Q: What surface does this minibinder cover on its target, the N-terminal domain of a Nocardia resolvase? Here are the sequences.

Target: MTFLALGYLRRDVSRRHQHWDESQIRWLAGRLGYNLCKTVALSNRTCDPIQQLIDAVVRLDAEAVVVPSLDHFADRVIPADLLAITDVVTVTPEHTYARWVGDELTELNGT

Starting binder: NSEELKEKVIAYAREVVEFKKEGGGDKEKIEKLIEELENFLESVPKSEIPIRREIKRLIRFLIFMLRAQ

Co-folded model of the target and the binder:
Amino acid sequence: MTFLALGYLRRDVSRRHQHWDESQIRWLAGRLGYNLCKTVALSNRTCDPIQQLIDAVVRLDAEAVVVPSLDHFADRVIPADLLAITDVVTVTPEHTYARWVGDELTELNGT
Amino acid sequence: NSEELKEKVIAYAREVVEFKKEGGGDKEKIEKLIEELENFLESVPKSEIPIRREIKRLIRFLIFMLRAQ
Repeated sequence: MTFLALGYLRRDVSRRHQHWDESQIRWLAGRLGYNLCKTVALSNRTCDPIQQLIDAVVRLDAEAVVVPSLDHFADRVIPADLLAITDVVTVTPEHTYARWVGDELTELNGT
Repeated sequence: NSEELKEKVIAYAREVVEFKKEGGGDKEKIEKLIEELENFLESVPKSEIPIRREIKRLIRFLIFMLRAQ
């Protein structure tokens, strides 16, 4: 069974550290047991970047989106529409954001 | 229906927690639980996105425990 992930970053946030951010995304995805399909690198010129990301998640059936940090989301908030269909994993700090079904599942996530 | 599926996911999650407490435990039992969860996932409608995601997380965690041995 394969657990697909997408990387996501904004080029205007990563700037000159984009290559490092892409490397960290690939490293963390692999360490957590995901197969990284690709990293979606968008700019501030992108019309509706979250919808593009959602479409990619649906098309690839990605289990997670791995980002360098919450700075890559507007106001440092993960869009509810994105979190409804996939998990979001940050590299810095290392954290998994997910919608959980029950309190018992939170115990597994907290390890 | 979604409520029945949620209860079944929670029951499986309790089994996974028990294996974690045992430090990974019996490889055969972990492999059997993975198979059960894969069969369960196949029975869940694709529209039940949160339920399906929870099942997949349990499977991924069990595979991690199996490889750690």

A: It covers the target's first few residues, the area around L32 and Y34, E63, the stretch from L83 to D87, and the tail from A98 onward. The surface mixes hydrophobic side chains with acidic groups and exposed backbone. The binder's third helix runs across most of it, while its first helix lies along the tail. Nothing here comes from an assay: structures and effects on binding are all computed.

Q: The first trial is K56→R. What is its impact on binding strength?

A: Predicted binding strength increases greatly. In the binder's third helix, K56 lies against target E63 and forms a salt bridge with it. Arginine keeps both interactions, adds packing against target M1 and F3, and hydrogen bonds to the backbone of T2. Its broad guanidinium group probably lets it serve the acid and the start of the target chain at once. Elsewhere, binder R57 and L58 gain packing while I51 and E54 lose some. This design becomes the running best.

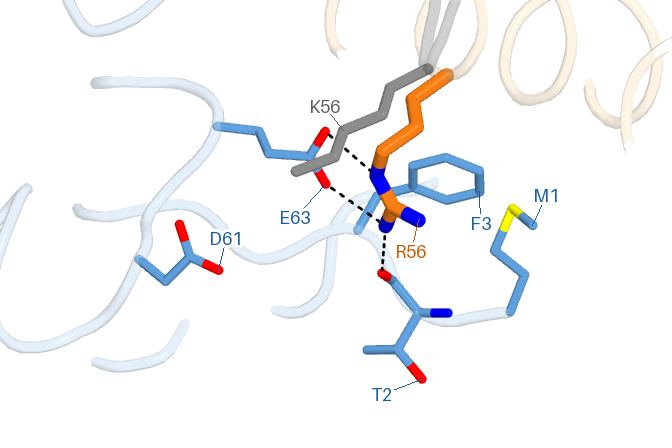
K56→R beside target M1, T2, F3 and E63, with the old side chain gray, the new one orange and target residues blue. Here and below, any dashes link polar atoms that lie close in one sampled model; the text counts only contacts that most of the models share.

Q: What would R53→K mean for target engagement?

A: Probably no change in predicted engagement. Binder R53, also in the third helix, hydrogen bonds to the backbone of target A84, rests on I85 and T86, and forms a salt bridge with D87. Lysine replaces all that with a hydrogen bond to the I85 backbone, and binder F61 loses contact with target T111. The contacts don't explain why these losses cost so little. R53 stays.

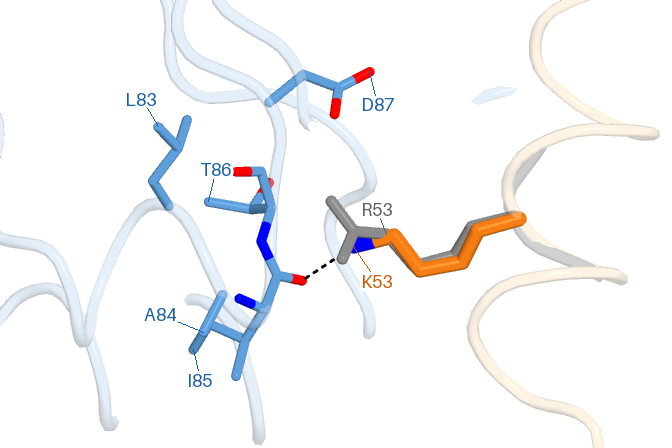
R53→K with target residues L83 to D87.

Q: Does I10→F weaken or strengthen the association?

A: It weakens the modelled association. From the binder's first helix, I10 sits against target V101 and G102. Phenylalanine keeps G102 but trades V101 for L105, and farther off, binder R53 leaves target T86. A rigid ring may fit this part of the tail less well than a compact, branched side chain. The swap is dropped.

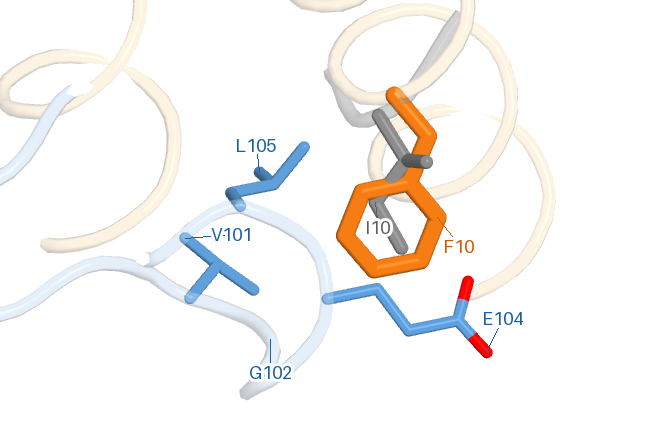
I10→F near target V101, G102, E104 and L105.

Q: Does F61→H bind more strongly than the running best?

A: No, predicted binding is about level with it. Binder F61, in the third helix, contacts target L108 and T111. Histidine holds on to L108 alone, and binder K20 loses its hydrogen bond to the backbone of target E107. A smaller, more polar ring seems adequate here, but with no gain, phenylalanine remains.

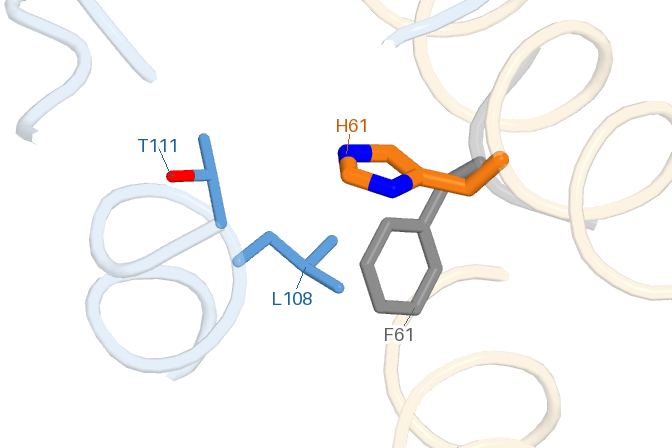
F61→H beside target L108 and T111.

Q: Can you tell me whether E54→K damages the interface?

A: Yes, binding is predicted to suffer badly. Binder E54 lies against target W100 and V101 and hydrogen bonds to the V101 backbone. Lysine keeps only the W100 contact. Its binder neighbor R53 also rearranges, losing the salt bridge to target D87. A carboxylate can accept a hydrogen bond from a backbone NH, which lysine cannot, and the swap puts another positive charge between binder R53 and R57. Either could contribute, and E54 is kept.

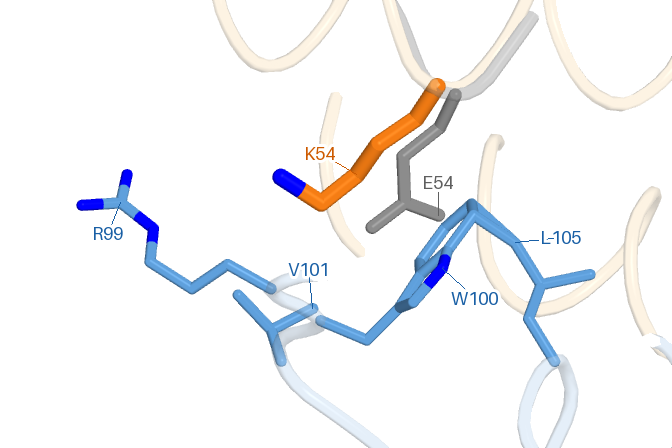
E54→K with target R99, W100, V101 and L105.

Q: How does P50→N affect binding strength?

A: Predicted strength increases. Binder P50, early in the third helix, has no lasting contact with the target, and asparagine only grazes A84. Binder K20 also gains a hydrogen bond to the backbone of target G110. So little new contact hardly explains the gain, though removing proline's rigid ring might let the helix settle better. N50 joins R56 in the running best.

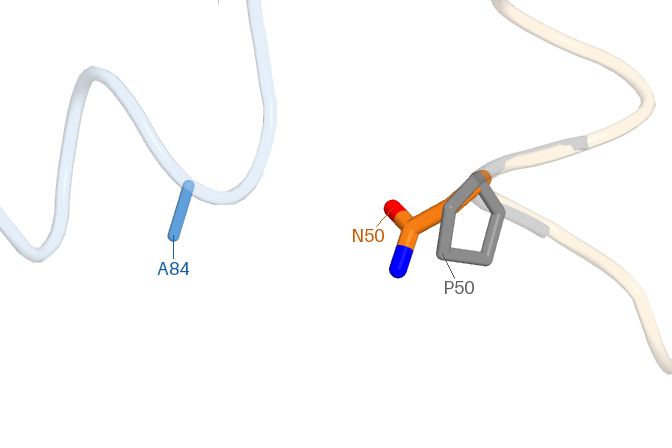
P50→N near target A84.

Q: What do you expect from F61→R for engagement?

A: Much weaker engagement is expected. In the current running best, binder F61 only brushes target L108. Arginine packs against that leucine and hydrogen bonds to its backbone, while binder K20 loses its bond to target G110. Added contacts evidently need not help. Since histidine is tolerated, the trouble may be a long, charged side chain beside a hydrophobic part of the tail. F61 stays.

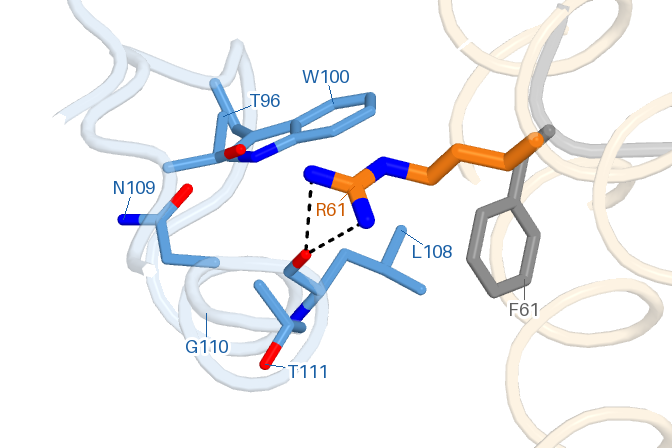
F61→R among target W100, L108, G110 and T111.

Q: Does R57→K strengthen the association or weaken it?

A: It weakens it sharply in the prediction. Binder R57 packs against target D87, A98 and W100, forms a salt bridge with D87, and hydrogen bonds to the R99 backbone. Lysine preserves everything except the A98 contact. Elsewhere, binder L58 leaves target W100 and K20 loses its G110 bond, although R14 and V16 gain packing. The penalty is larger than these changes suggest; perhaps the flat guanidinium fills the space between D87 and W100 better than an amine. The arginine is retained.

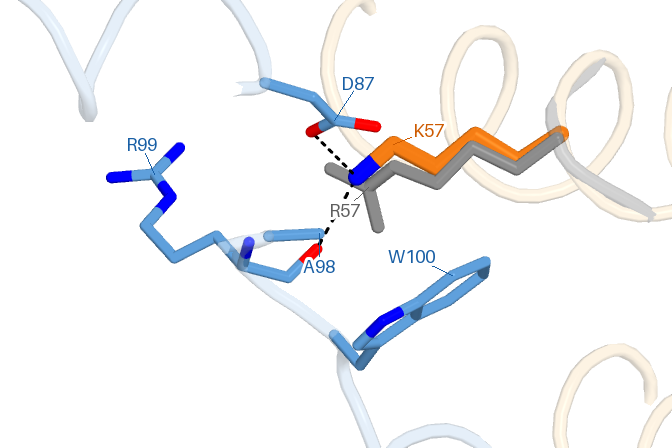
R57→K with target D87, A98, R99 and W100.

Q: Does R67→Q improve on the running best?

A: No, computed binding roughly matches it. Binder R67, near the end of the third helix, just reaches target G33, and glutamine makes no persistent contact. The bond from binder K20 to target G110 disappears too, apparently at little cost. This charge at the rim seems dispensable, but the swap gains nothing and is set aside.

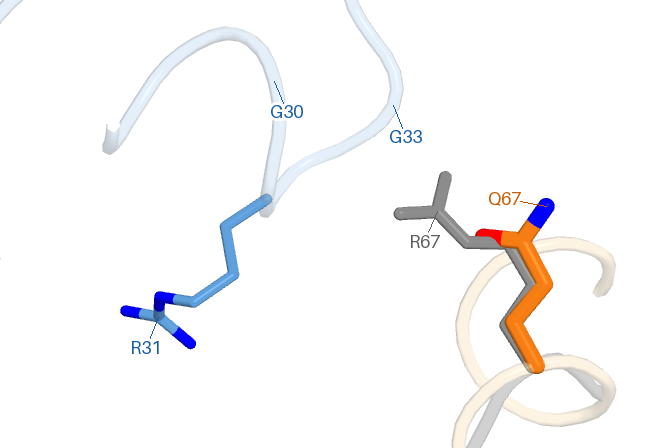
R67→Q near target G30, R31 and G33.

Q: Does A13→L harm the interface?

A: Yes, predicted binding suffers. Binder A13, in the first helix, sits against target L105. Leucine contacts W100 and L108 instead, and binder K20 again loses its bond to G110. The methyl group probably allows a close approach to the tail that a bulkier side chain disturbs. Alanine stays.

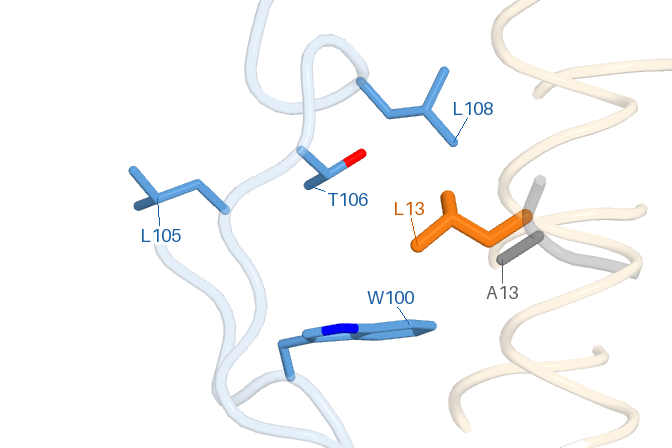
A13→L among target W100, L105, T106 and L108.

Q: What is the impact of R56→G on binding strength?

A: Predicted strength falls steeply, and the variant cannot be placed on the target with confidence. Glycine has no side chain to replace binder R56's salt bridge with target E63, its hydrogen bond to T2, or its packing on M1 and F3. It also tends to destabilize helices, which may add to the loss. The swap is discarded.

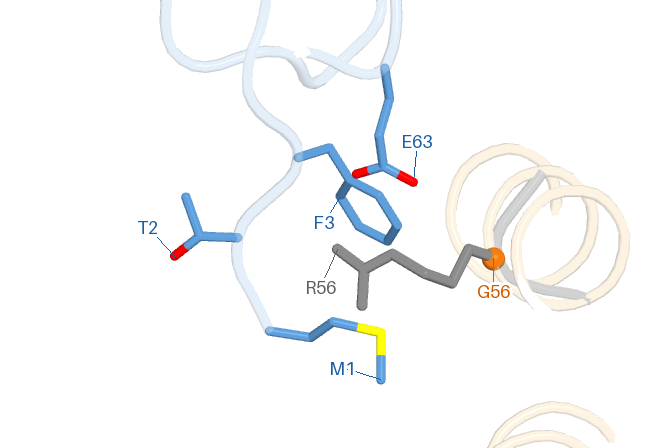
R56→G laid onto the earlier design's pose, with target M1, T2, F3 and E63.

Q: And what follows for engagement from R56→Y?

A: Far weaker engagement is predicted, again with no reliable binding arrangement. Tyrosine could in principle pack against target M1 and F3, but it has no positive charge for E63 and lacks arginine's flexibility. With no trustworthy contacts to inspect, the inference is simply that bulk cannot stand in for a basic side chain here. R56 remains.

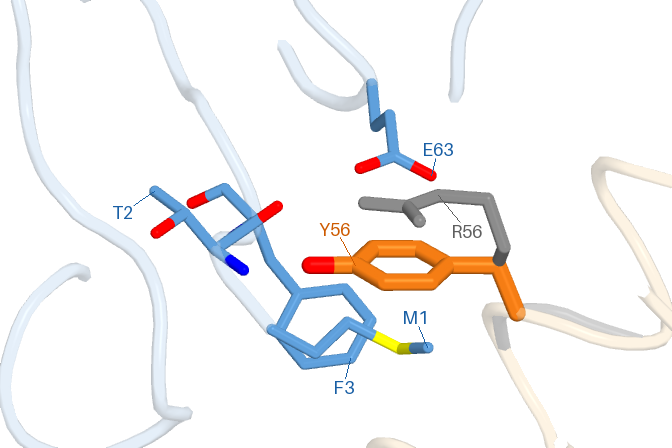
R56→Y overlaid on the earlier design's pose, beside target M1, T2, F3 and E63.

Q: Does L41→Y weaken or strengthen the association?

A: It greatly weakens the modelled association. Binder L41, in the second helix, makes only glancing contact with target M1. Tyrosine packs against M1 more fully, and binder R14, V16 and F64 gain contacts too, so the contacts don't account for the result. The larger ring might disturb how the binder's own helices fit together. Leucine is kept.

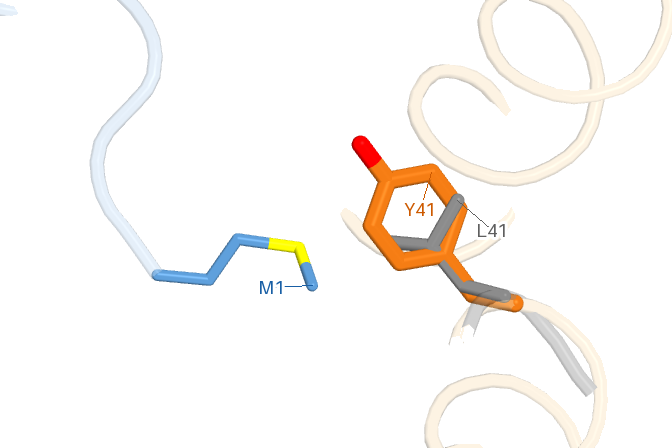
L41→Y next to target M1.

Q: Does R60→A bring stronger binding than the running best?

A: No, predicted binding is far weaker, and the binder's position becomes uncertain. Binder R60, in the third helix, lies against target F3 and Y34 and hydrogen bonds to Y34 and the backbone of L32. Alanine is too short to do the same. Because it suits helices well, the missing side chain is the likelier cause. R60 stays.

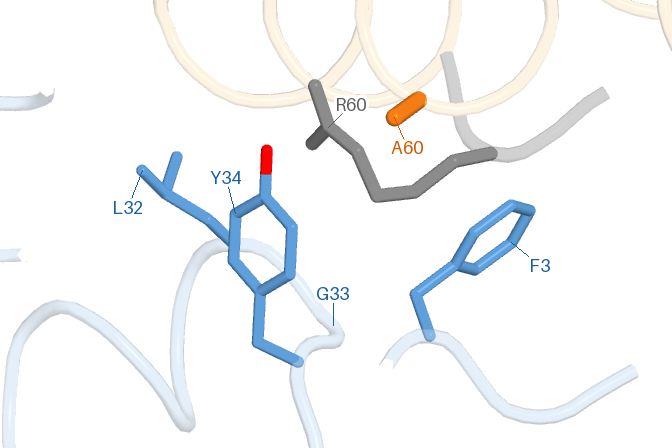
R60→A with target F3, L32, G33 and Y34.

Q: Would K20→N damage the interface?

A: Yes, binding is expected to suffer. From the first helix, binder K20 hydrogen bonds to the backbone of target E107 and G110. Asparagine has no stable contact, and binder R57 loses its packing on target A98, though R14 gains some on E104. Lysine's length and charge probably suit the exposed carbonyls at the end of the target's helix, so it is retained.

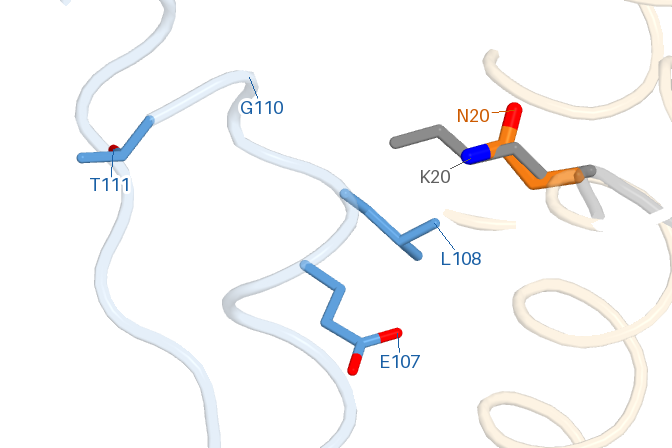
K20→N near target E107, L108, G110 and T111.

Q: What does M65→L do to binding strength?

A: Computed strength increases. Neither methionine nor leucine at this position in the binder's third helix makes sustained contact with the target. Next door, binder F64 gains packing on target L32, while K20 loses its G110 bond. The effect is presumably indirect, with leucine perhaps steadying the helix and positioning F64. L65 is carried into the running best.

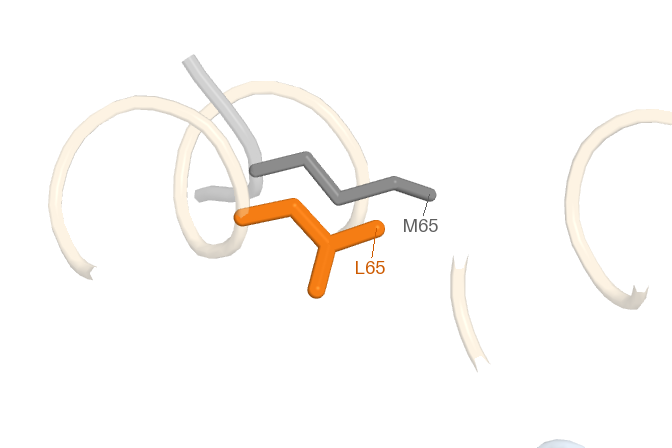
M65→L, with no target residue close enough to be drawn.

Q: What is the consequence of R56→K for engagement?

A: Probably weaker engagement, by the prediction. Lysine keeps the salt bridge to target E63 but gives up the packing on M1, F3 and E63 and the hydrogen bond to T2. This agrees with the opposite swap earlier. Together with glycine and tyrosine, it suggests that positive charge provides a foothold and arginine's shape adds to it. R56 stays.

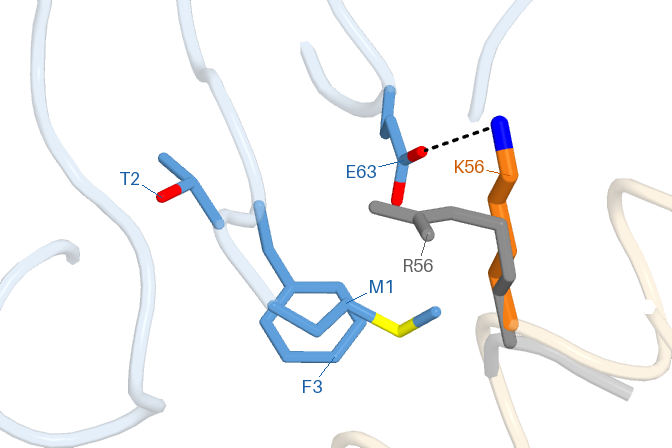
R56→K beside target M1, T2, F3 and E63.

Q: Does R60→G weaken or strengthen the association?

A: It weakens the predicted association severely, leaving no dependable model of the complex. Like alanine, glycine removes the binder side chain that spans target F3, L32 and Y34. The similar outcomes point to that loss more than to glycine's flexibility. The swap is dropped.

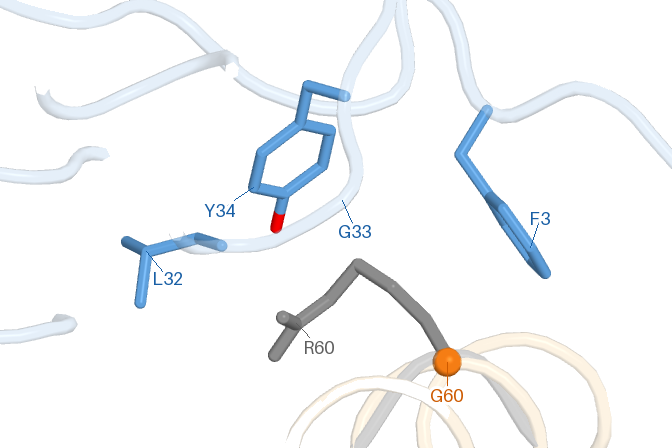
R60→G laid onto the earlier design's pose, with target F3, L32, G33 and Y34.

Q: Which design comes out best overall?

A: The one carrying P50→N/K56→R/M65→L. It is predicted to bind far better than the start, and its interface is modelled with confidence.

Final binder: NSEELKEKVIAYAREVVEFKKEGGGDKEKIEKLIEELENFLESVPKSEINIRREIRRLIRFLIFLLRAQ

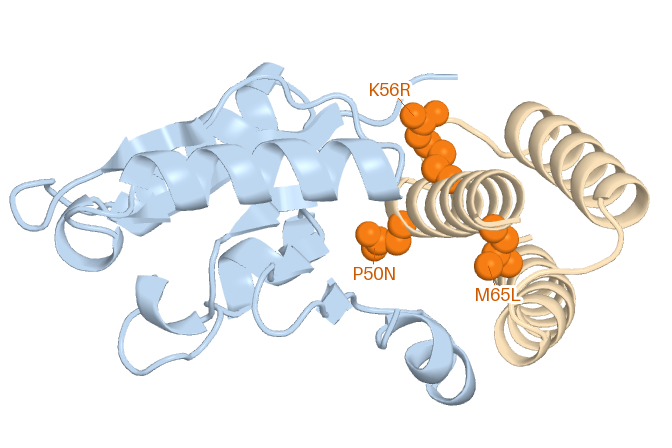
The final complex, with the target pale blue, the binder pale orange and side chains that differ from the start as orange spheres.

Q: What does this target want from a binder?

A: The predictions favor a third helix with arginines at binder positions 56, 57 and 60. R56 joins target E63 to the start of the chain, R57 links D87 with R99 and W100, and R60 covers F3, L32 and Y34. They also favor glutamate at binder 54, facing the backbone of target V101. Binder I59 and I63 add hydrophobic packing on target F3, though neither is varied here.

Along the target's tail, they favor compact I10 and A13 on the binder, a long K20 to reach the backbone, and a ring such as phenylalanine or histidine at 61. Binder positions 53 and 67 tolerate lysine and glutamine respectively, while N50 and L65 seem to help mostly indirectly.

The changes to avoid, as modelled, are replacing the central arginines, even with lysine at 56 or 57, reversing the charge at 54, placing arginine at 61, shortening K20, and adding bulk at 10, 13 or 41.